A minibinder against BgtE-20039 from Blumeria graminis

The starting design is an 80-residue minibinder that lays its third strand alongside a strand of the target, BgtE-20039.

Starting design: GKIRVFVNGKVREYDLSDIGLDLSPDNPDVPDEDEDIEIIIDDPDLSPEDVTIRPNEDDPNLLEIRVGGVTFLIPMKKKQ

Target: MRFSSIAIIFQSASIFATVLAGRVTNHILDQWKNFDCEGREFKGTVLDPLRQQAAKRVLDREVPPADESMIMNLKSQVDNLTYVLYVDDYPASYYFQKIEGYSTSLRGGDYFYETDYIYVLDGYGRACAIMMKKSTYHYSATRYEIANAQATYQLCTIST

Folding the sequences together gives this model.
């Protein structure tokens, strides 16, 4: 199923010029990939067992591919200096996997903020990036309920 | 108000009165100095001993909370 969608996109003549002009950061070993998420550094040597567990779910086809609009959002954040999406070729399929055991939430009055950390994996289970899912909630006193969550997704930087 | 920081289920508590915040009363949609704040961190690499709390150097209306390598900036207001 993903093959037919990818093949259609590849046949456009304009894709060749865009892909060749695109920024590419070739993979290194996953245990050497370090990410910085607004001051929270994730070292590949520490996270690699969790990446391997998430990669198994991807290789076992337990995870659907990421939505294309989300992938375009992430690509718009790439600068190939500090905001990186590791790839060997284009286009790549991506799979999102929450990094278990790492989260932060803040509650103060009617305001609730959450940050989750998410691996962006490829079809081989390699880490292409880590992203933050930042959620904001408000309690509405007039409705006596928590307002709908608003979420944004932001790439972490690579750290050296 | 009080600030409770849970790191992996272990709590540390601080009084906002012990922190030298220089707050403005006109910050809409933010906690005031009388509200309780909870920060819950699930992170097996961090411990409660890595928590520091201070006013932000650049903006006196921001409470800066550092947990290991993680920084949280919490906008706050003075109670009217």

Binder residues Glu38, Ile40 and Asp42 form backbone hydrogen bonds with target Arg107, Ser105 and Ser103. Beside this pairing, binder Ile39 and Ile74 rest against target Leu106, Phe72 against target Thr104, and Val70 against target Arg40. At one end, binder Asp43 and Asp45 form salt bridges with target Arg40 and join Pro44 around target Tyr102. At the other, binder Asp29 and Pro31 meet target Tyr111.

All structures and effects on binding are computed, reflecting a prediction model's judgment of the interface rather than measurement. Each variant is built from and compared with the baseline, the best design so far, and every replacement is in the binder.

1. D36N, E38A, D42S and D43G give a large predicted loss. The model cannot place this variant reliably. Binder Glu38 and Asp42 pair through backbone atoms, which the replacements retain, but glycine cannot reproduce Asp43's salt bridge to target Arg40 or its side-chain contact with target Tyr102. Removing four negative charges near two target arginines may also contribute.

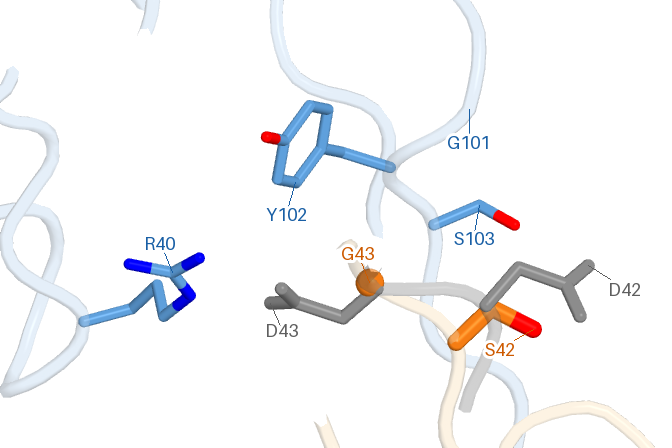
D42S and D43G, laid onto the earlier pose, with old side chains gray, new ones orange, and target Arg40, Gly101, Tyr102 and Ser103 blue. Each close-up shows one of several predicted models, with close polar atoms joined by dashes; some don't hold up in repeat predictions, and the text doesn't count them.

2. With I40F and L46R, the design is a far poorer predicted binder. No dependable pose emerges. Phenylalanine adds bulk where the binder pairs with target Ser105, while arginine puts a charge in place of binder Leu46, which has no stable target contact. Either could be responsible.

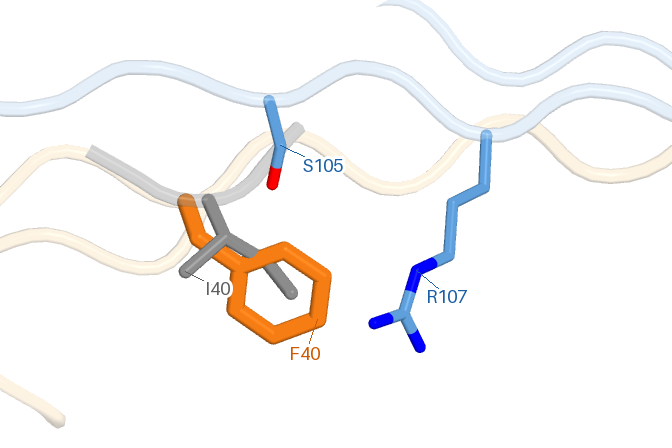
I40F, laid onto the earlier pose beside target Ser105 and Arg107.

3. Predicted affinity decreases sharply with I40L, D42Q, D45V and G69K. The binder's placement becomes uncertain. Valine cannot supply Asp45's salt bridge to target Arg40 or its hydrogen bond to target Tyr102, a plausible cost that cannot be separated from the other replacements.

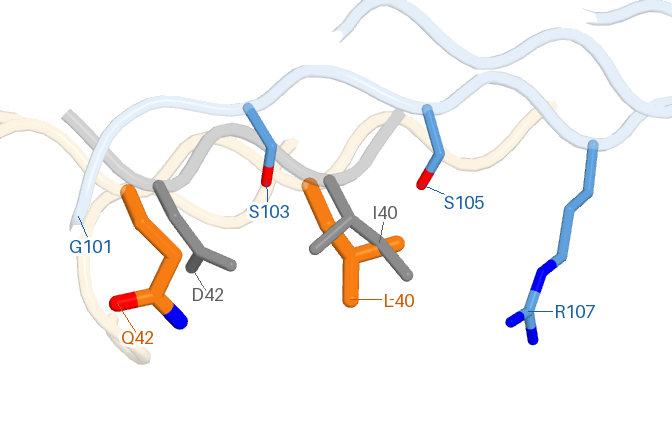
D42Q and I40L on the earlier pose, with target Gly101, Ser103, Ser105 and Arg107.

4. E35D and G69A leave predicted binding about the same. The shorter Asp35 settles against target Gly109, which glutamate only grazes, and Ala69 brushes target Gly39 and Arg40. Binder Ile41 and Phe72 gain contact with target Thr104 and Leu106, respectively, without evident benefit. The starting design remains the baseline.

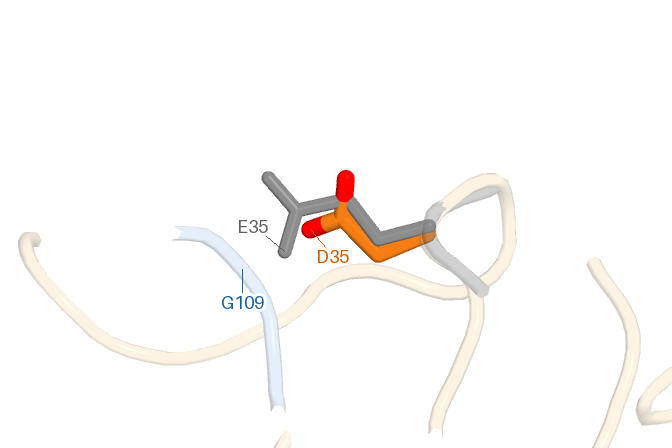
E35D beside target Gly109, with the old binder laid onto the new pose.

5. I40T and I41V bring a predicted gain, and both enter the baseline. Thr40 keeps the backbone bond to target Ser105, and Val41, like isoleucine, only skims target Ser103 and Thr104. Binder Val70 moves from target Arg40 to Thr104 and Thr115, binder Phe72 gains target Leu106, and binder Asp45 loses its packing against target Tyr102. Both new residues are smaller but still beta-branched, which may preserve the strand while letting its neighbours settle.

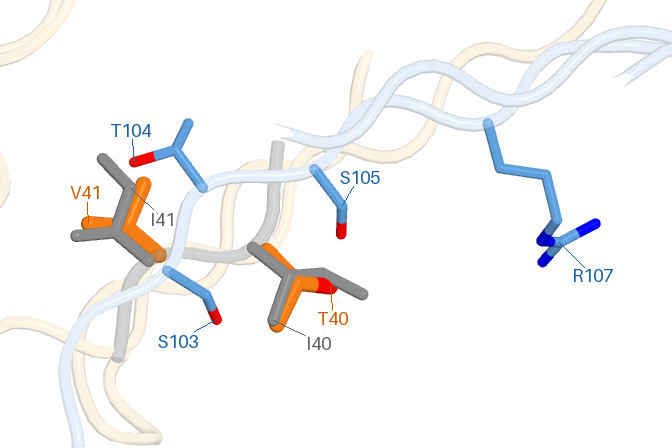
I40T and I41V opposite target Ser103, Thr104, Ser105 and Arg107.

6. I37F and V41N make the design much less likely to bind, by the model. Phe37 keeps isoleucine's contact with target Leu106 and adds Gly108, while Asn41 hydrogen-bonds to target Thr104. However, binder Pro44 loses target Tyr102, and binder Asp45 loses its salt bridge to target Arg40. The new contacts may come at that loop's expense.

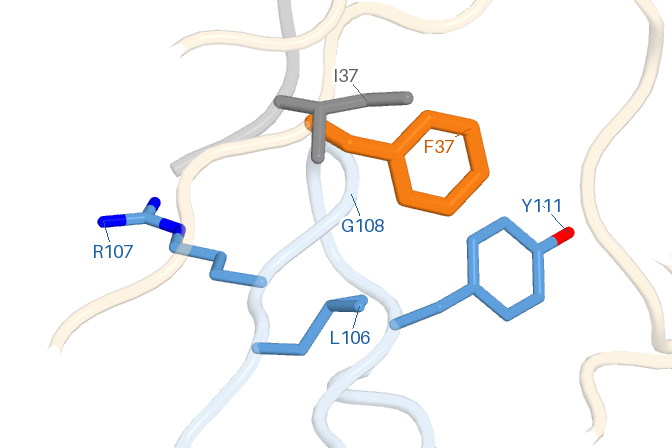
I37F with target Leu106, Arg107, Gly108 and Tyr111.

7. A predicted loss follows E35K, E38Y, L46F and F72W. Tyr38 keeps the backbone bond to target Arg107 but trades a salt bridge for packing, and Lys35 loses a faint contact with target Gly109. Phe46 sits more fully against target Arg40, while Trp72 touches the same residues as phenylalanine. The missing salt bridge, with packing lost at target Thr104 and Tyr111, may outweigh the additions.

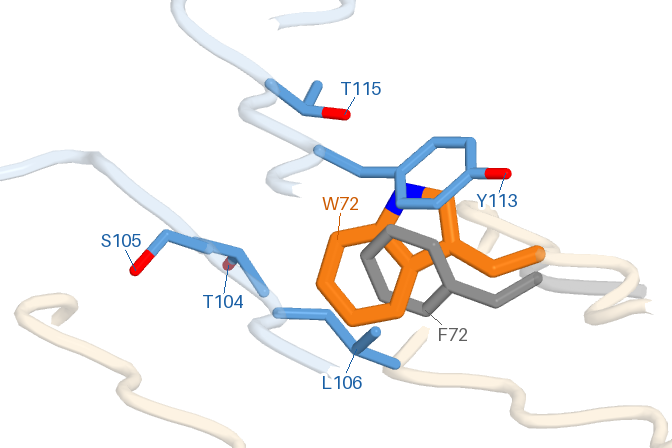
F72W among target Thr104, Ser105, Leu106, Tyr113 and Thr115.

8. V41S and P44I yield a poorer predicted binder. Ser41 gains a hydrogen bond to target Thr104. Ile44, which has the backbone NH that proline lacks, bonds to the backbone of target Gly101 and stays against target Tyr102. Binder Pro31 and Val70 lose their packing on target Tyr111 and Thr104, and the extra hydrogen bonds apparently do not compensate.

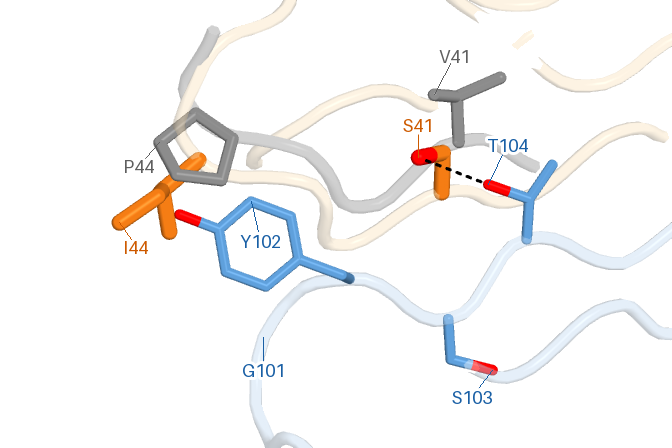
P44I and V41S along target Gly101, Tyr102, Ser103 and Thr104.

9. D36R, E38D, I65G and F72L cause a steep decrease in predicted affinity. The model finds no convincing arrangement. Arg36 brings positive charge near target Arg107, and the shorter Asp38 may miss glutamate's salt bridge to it. The binder also gives up Phe72's broadly contacting ring, and glycine at position 65 may loosen its fold.

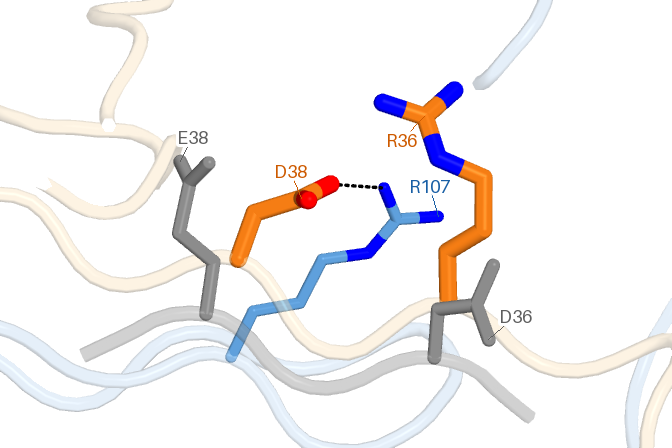
E38D and D36R with target Arg107.

10. S24P, D42T, L46Y and V70L make a better predicted binder, which becomes the baseline. Tyr46 lies against target Arg40, which leucine hardly reaches, and Leu70 spans target Arg40 and Thr104. Thr42 keeps the backbone bond to target Ser103 and adds contact with Gly101; Pro24, like serine, makes no lasting target contact. Some packing on target Leu106 and Tyr111 disappears. Enclosing the arginine's long side chain may explain the gain, though no replacement is tested alone.

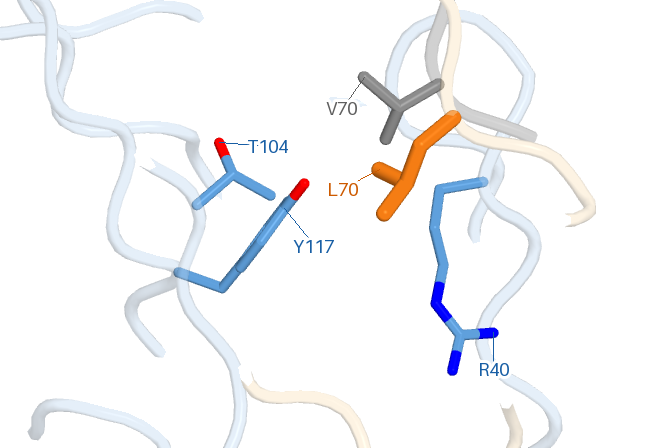
V70L with target Arg40, Thr104 and Tyr117, the old binder laid onto the new pose.

11. Predicted affinity decreases with T42Q and Y46W. Gln42 adds a hydrogen bond to target Ser103 but gives up Gly101, and Trp46 fails to keep tyrosine's contact with target Arg40. Binder Asp45 and Leu70 also lose packing on target Arg40 and Thr104, respectively. The larger ring may not fit beside the arginine.

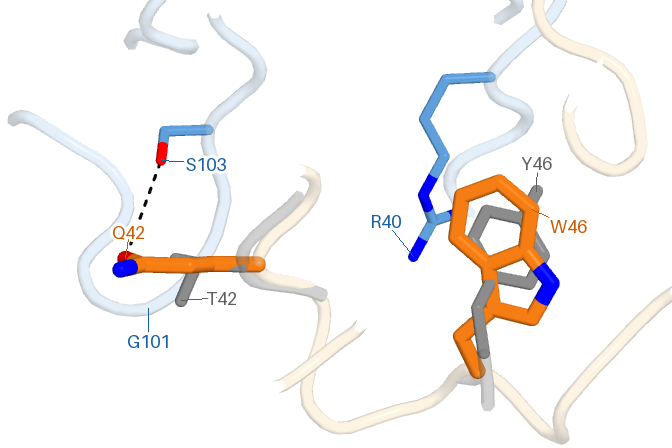
T42Q and Y46W with target Arg40, Gly101 and Ser103.

12. E38W, I39K, V41R and G69L produce a large predicted loss. There is no trustworthy pose to inspect. Lysine replaces the hydrophobic Ile39 that meets target Leu106, and the binder strand loses one acid and gains two bases, which probably suits this arginine-flanked site poorly.

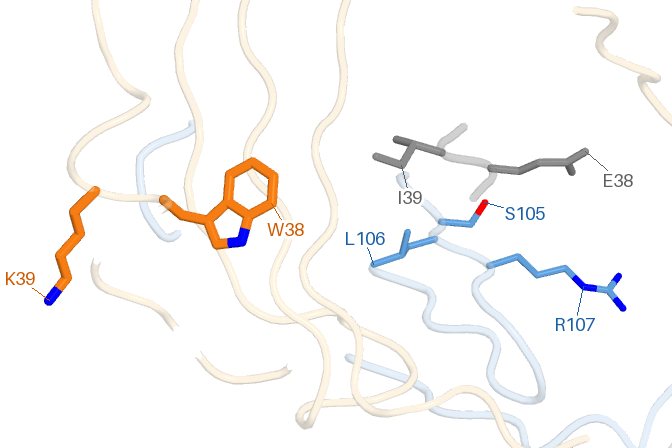
E38W and I39K on the earlier pose, with target Ser105, Leu106 and Arg107.

13. The variant carrying I39T and P44H is far less likely to bind, by the model. Thr39 only grazes target Leu106, and His44 only grazes target Tyr102, where isoleucine and proline sit closely. Binder Thr40 gains a hydrogen bond to target Ser105, but weakening two nonpolar contacts seems to matter more.

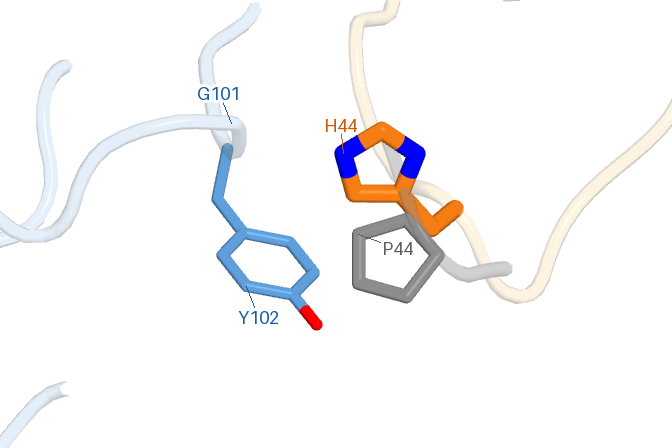
P44H beside target Gly101 and Tyr102.

14. D45E and Y46T result in a predicted loss. Glu45 keeps the charge but loses aspartate's salt bridge to target Arg40, instead brushing target Glu41, Val46 and Tyr102. The small Thr46 loses tyrosine's contact with the same arginine. This suggests that side-chain length and shape matter here as well as charge.

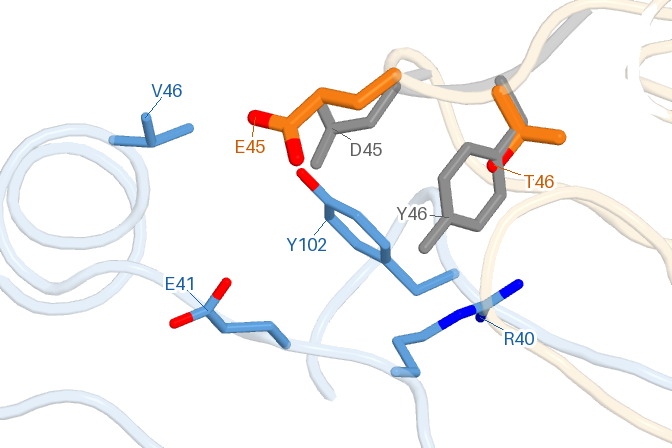
D45E and Y46T with target Arg40, Glu41, Val46 and Tyr102.

15. D36S, V41T, D45E and F72Y leave a much poorer predicted binder. The model cannot settle on a placement. Glu45 may again miss target Arg40, and Tyr72 adds a hydroxyl to the ring that meets target Thr104, but no contacts are available to confirm either explanation.

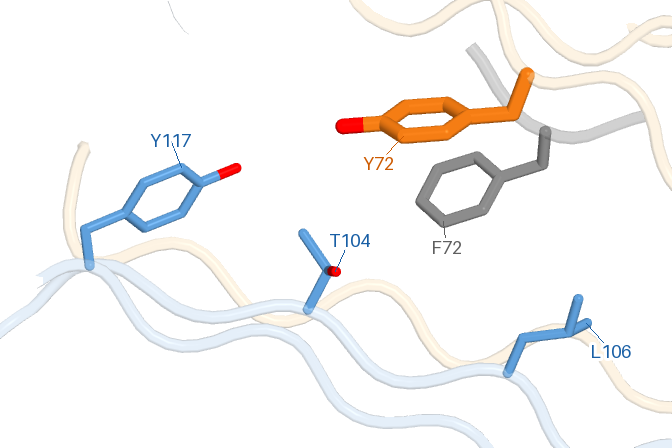
F72Y on the earlier pose, with target Thr104, Leu106 and Tyr117.

16. With E35D and I39L, predicted affinity increases, and both are carried forward. Asp35 rests on target Gly109, whereas glutamate has no consistent contact. Leu39 keeps target Leu106, and binder Asp29 gains packing against target Tyr111. Since E35D also appears in the neutral variant 4, leucine's different branching may be what helps, although the baselines and accompanying replacements differ.

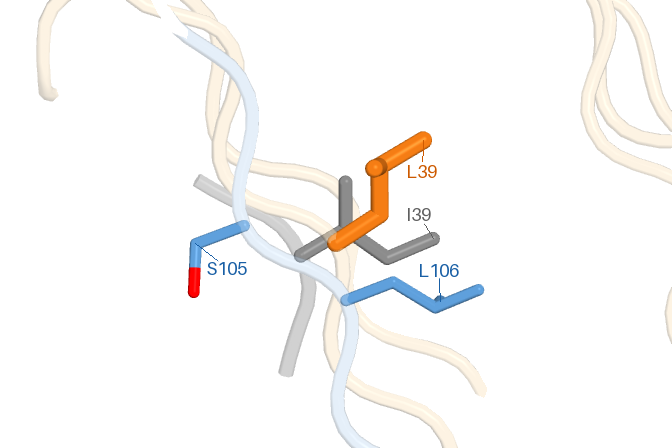
I39L beside target Ser105 and Leu106.

17. D36G, E38Y, D43H and D58W lead to a large predicted loss. Four binder acids disappear, and the pose becomes unreliable. Asp43 is a plausible source of the loss, since a mostly neutral histidine is a poor substitute in its salt bridge with target Arg40. Binder Asp58 has no regular target contact to lose.

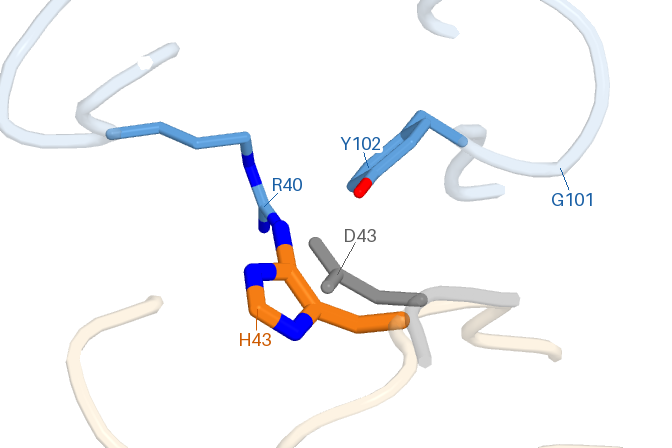
D43H with target Arg40, Gly101 and Tyr102.

18. E38R and L62A greatly decrease predicted affinity. Arg38 keeps the backbone bond to target Arg107, and binder position 62 has no stable target contact before or after. The pose shifts, shedding packing on target Arg40, Gly108 and Tyr111 while adding some on target Leu106, Tyr113 and Thr115. Repulsion between the paired arginines or a loosened binder fold could be the cause.

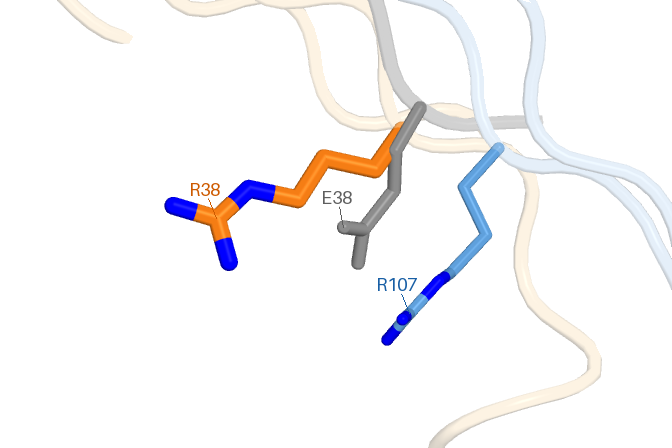
E38R opposite target Arg107.

The best design is variant 16, a far better predicted binder than the start, with a confidently modelled interface. It carries S24P, E35D, I39L, I40T, I41V, D42T, L46Y and V70L.

Final design: GKIRVFVNGKVREYDLSDIGLDLPPDNPDVPDEDDDIELTVTDPDYSPEDVTIRPNEDDPNLLEIRVGGLTFLIPMKKKQ

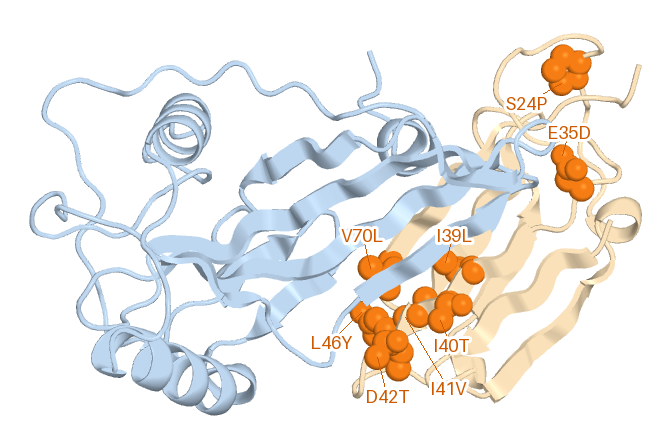
The whole final complex, with the target pale blue, the binder pale orange, and side chains that differ from the start as orange spheres.

The predictions favor a binder strand that pairs through positions 38, 40 and 42 with target Arg107, Ser105 and Ser103, carrying glutamate at 38 and threonine at 40 and 42. Between these, they favor nonpolar side chains: leucine or isoleucine at 39, joining binder Ile74 on target Leu106, and valine at 41. Binder Leu70 and Phe72 cover target Thr104. Around target Arg40, the preferred arrangement is binder Asp43 and Asp45 for salt bridges and Tyr46 and Leu70 for packing, with Pro44 against target Tyr102. Binder Asp29, Pro31 and Asp35 hold the other end at target Tyr111, Gly108 and Gly109.

The predictions disfavor variants that remove the binder's acids at 36, 38, 43 or 45, put polar or charged residues at 39 or 41, or replace Pro44 or Phe72. Because replacements always come in groups, these preferences are inferred from patterns. Overall, the model favors keeping the salt bridges to target Arg40 and the close nonpolar packing over trading them for extra hydrogen bonds.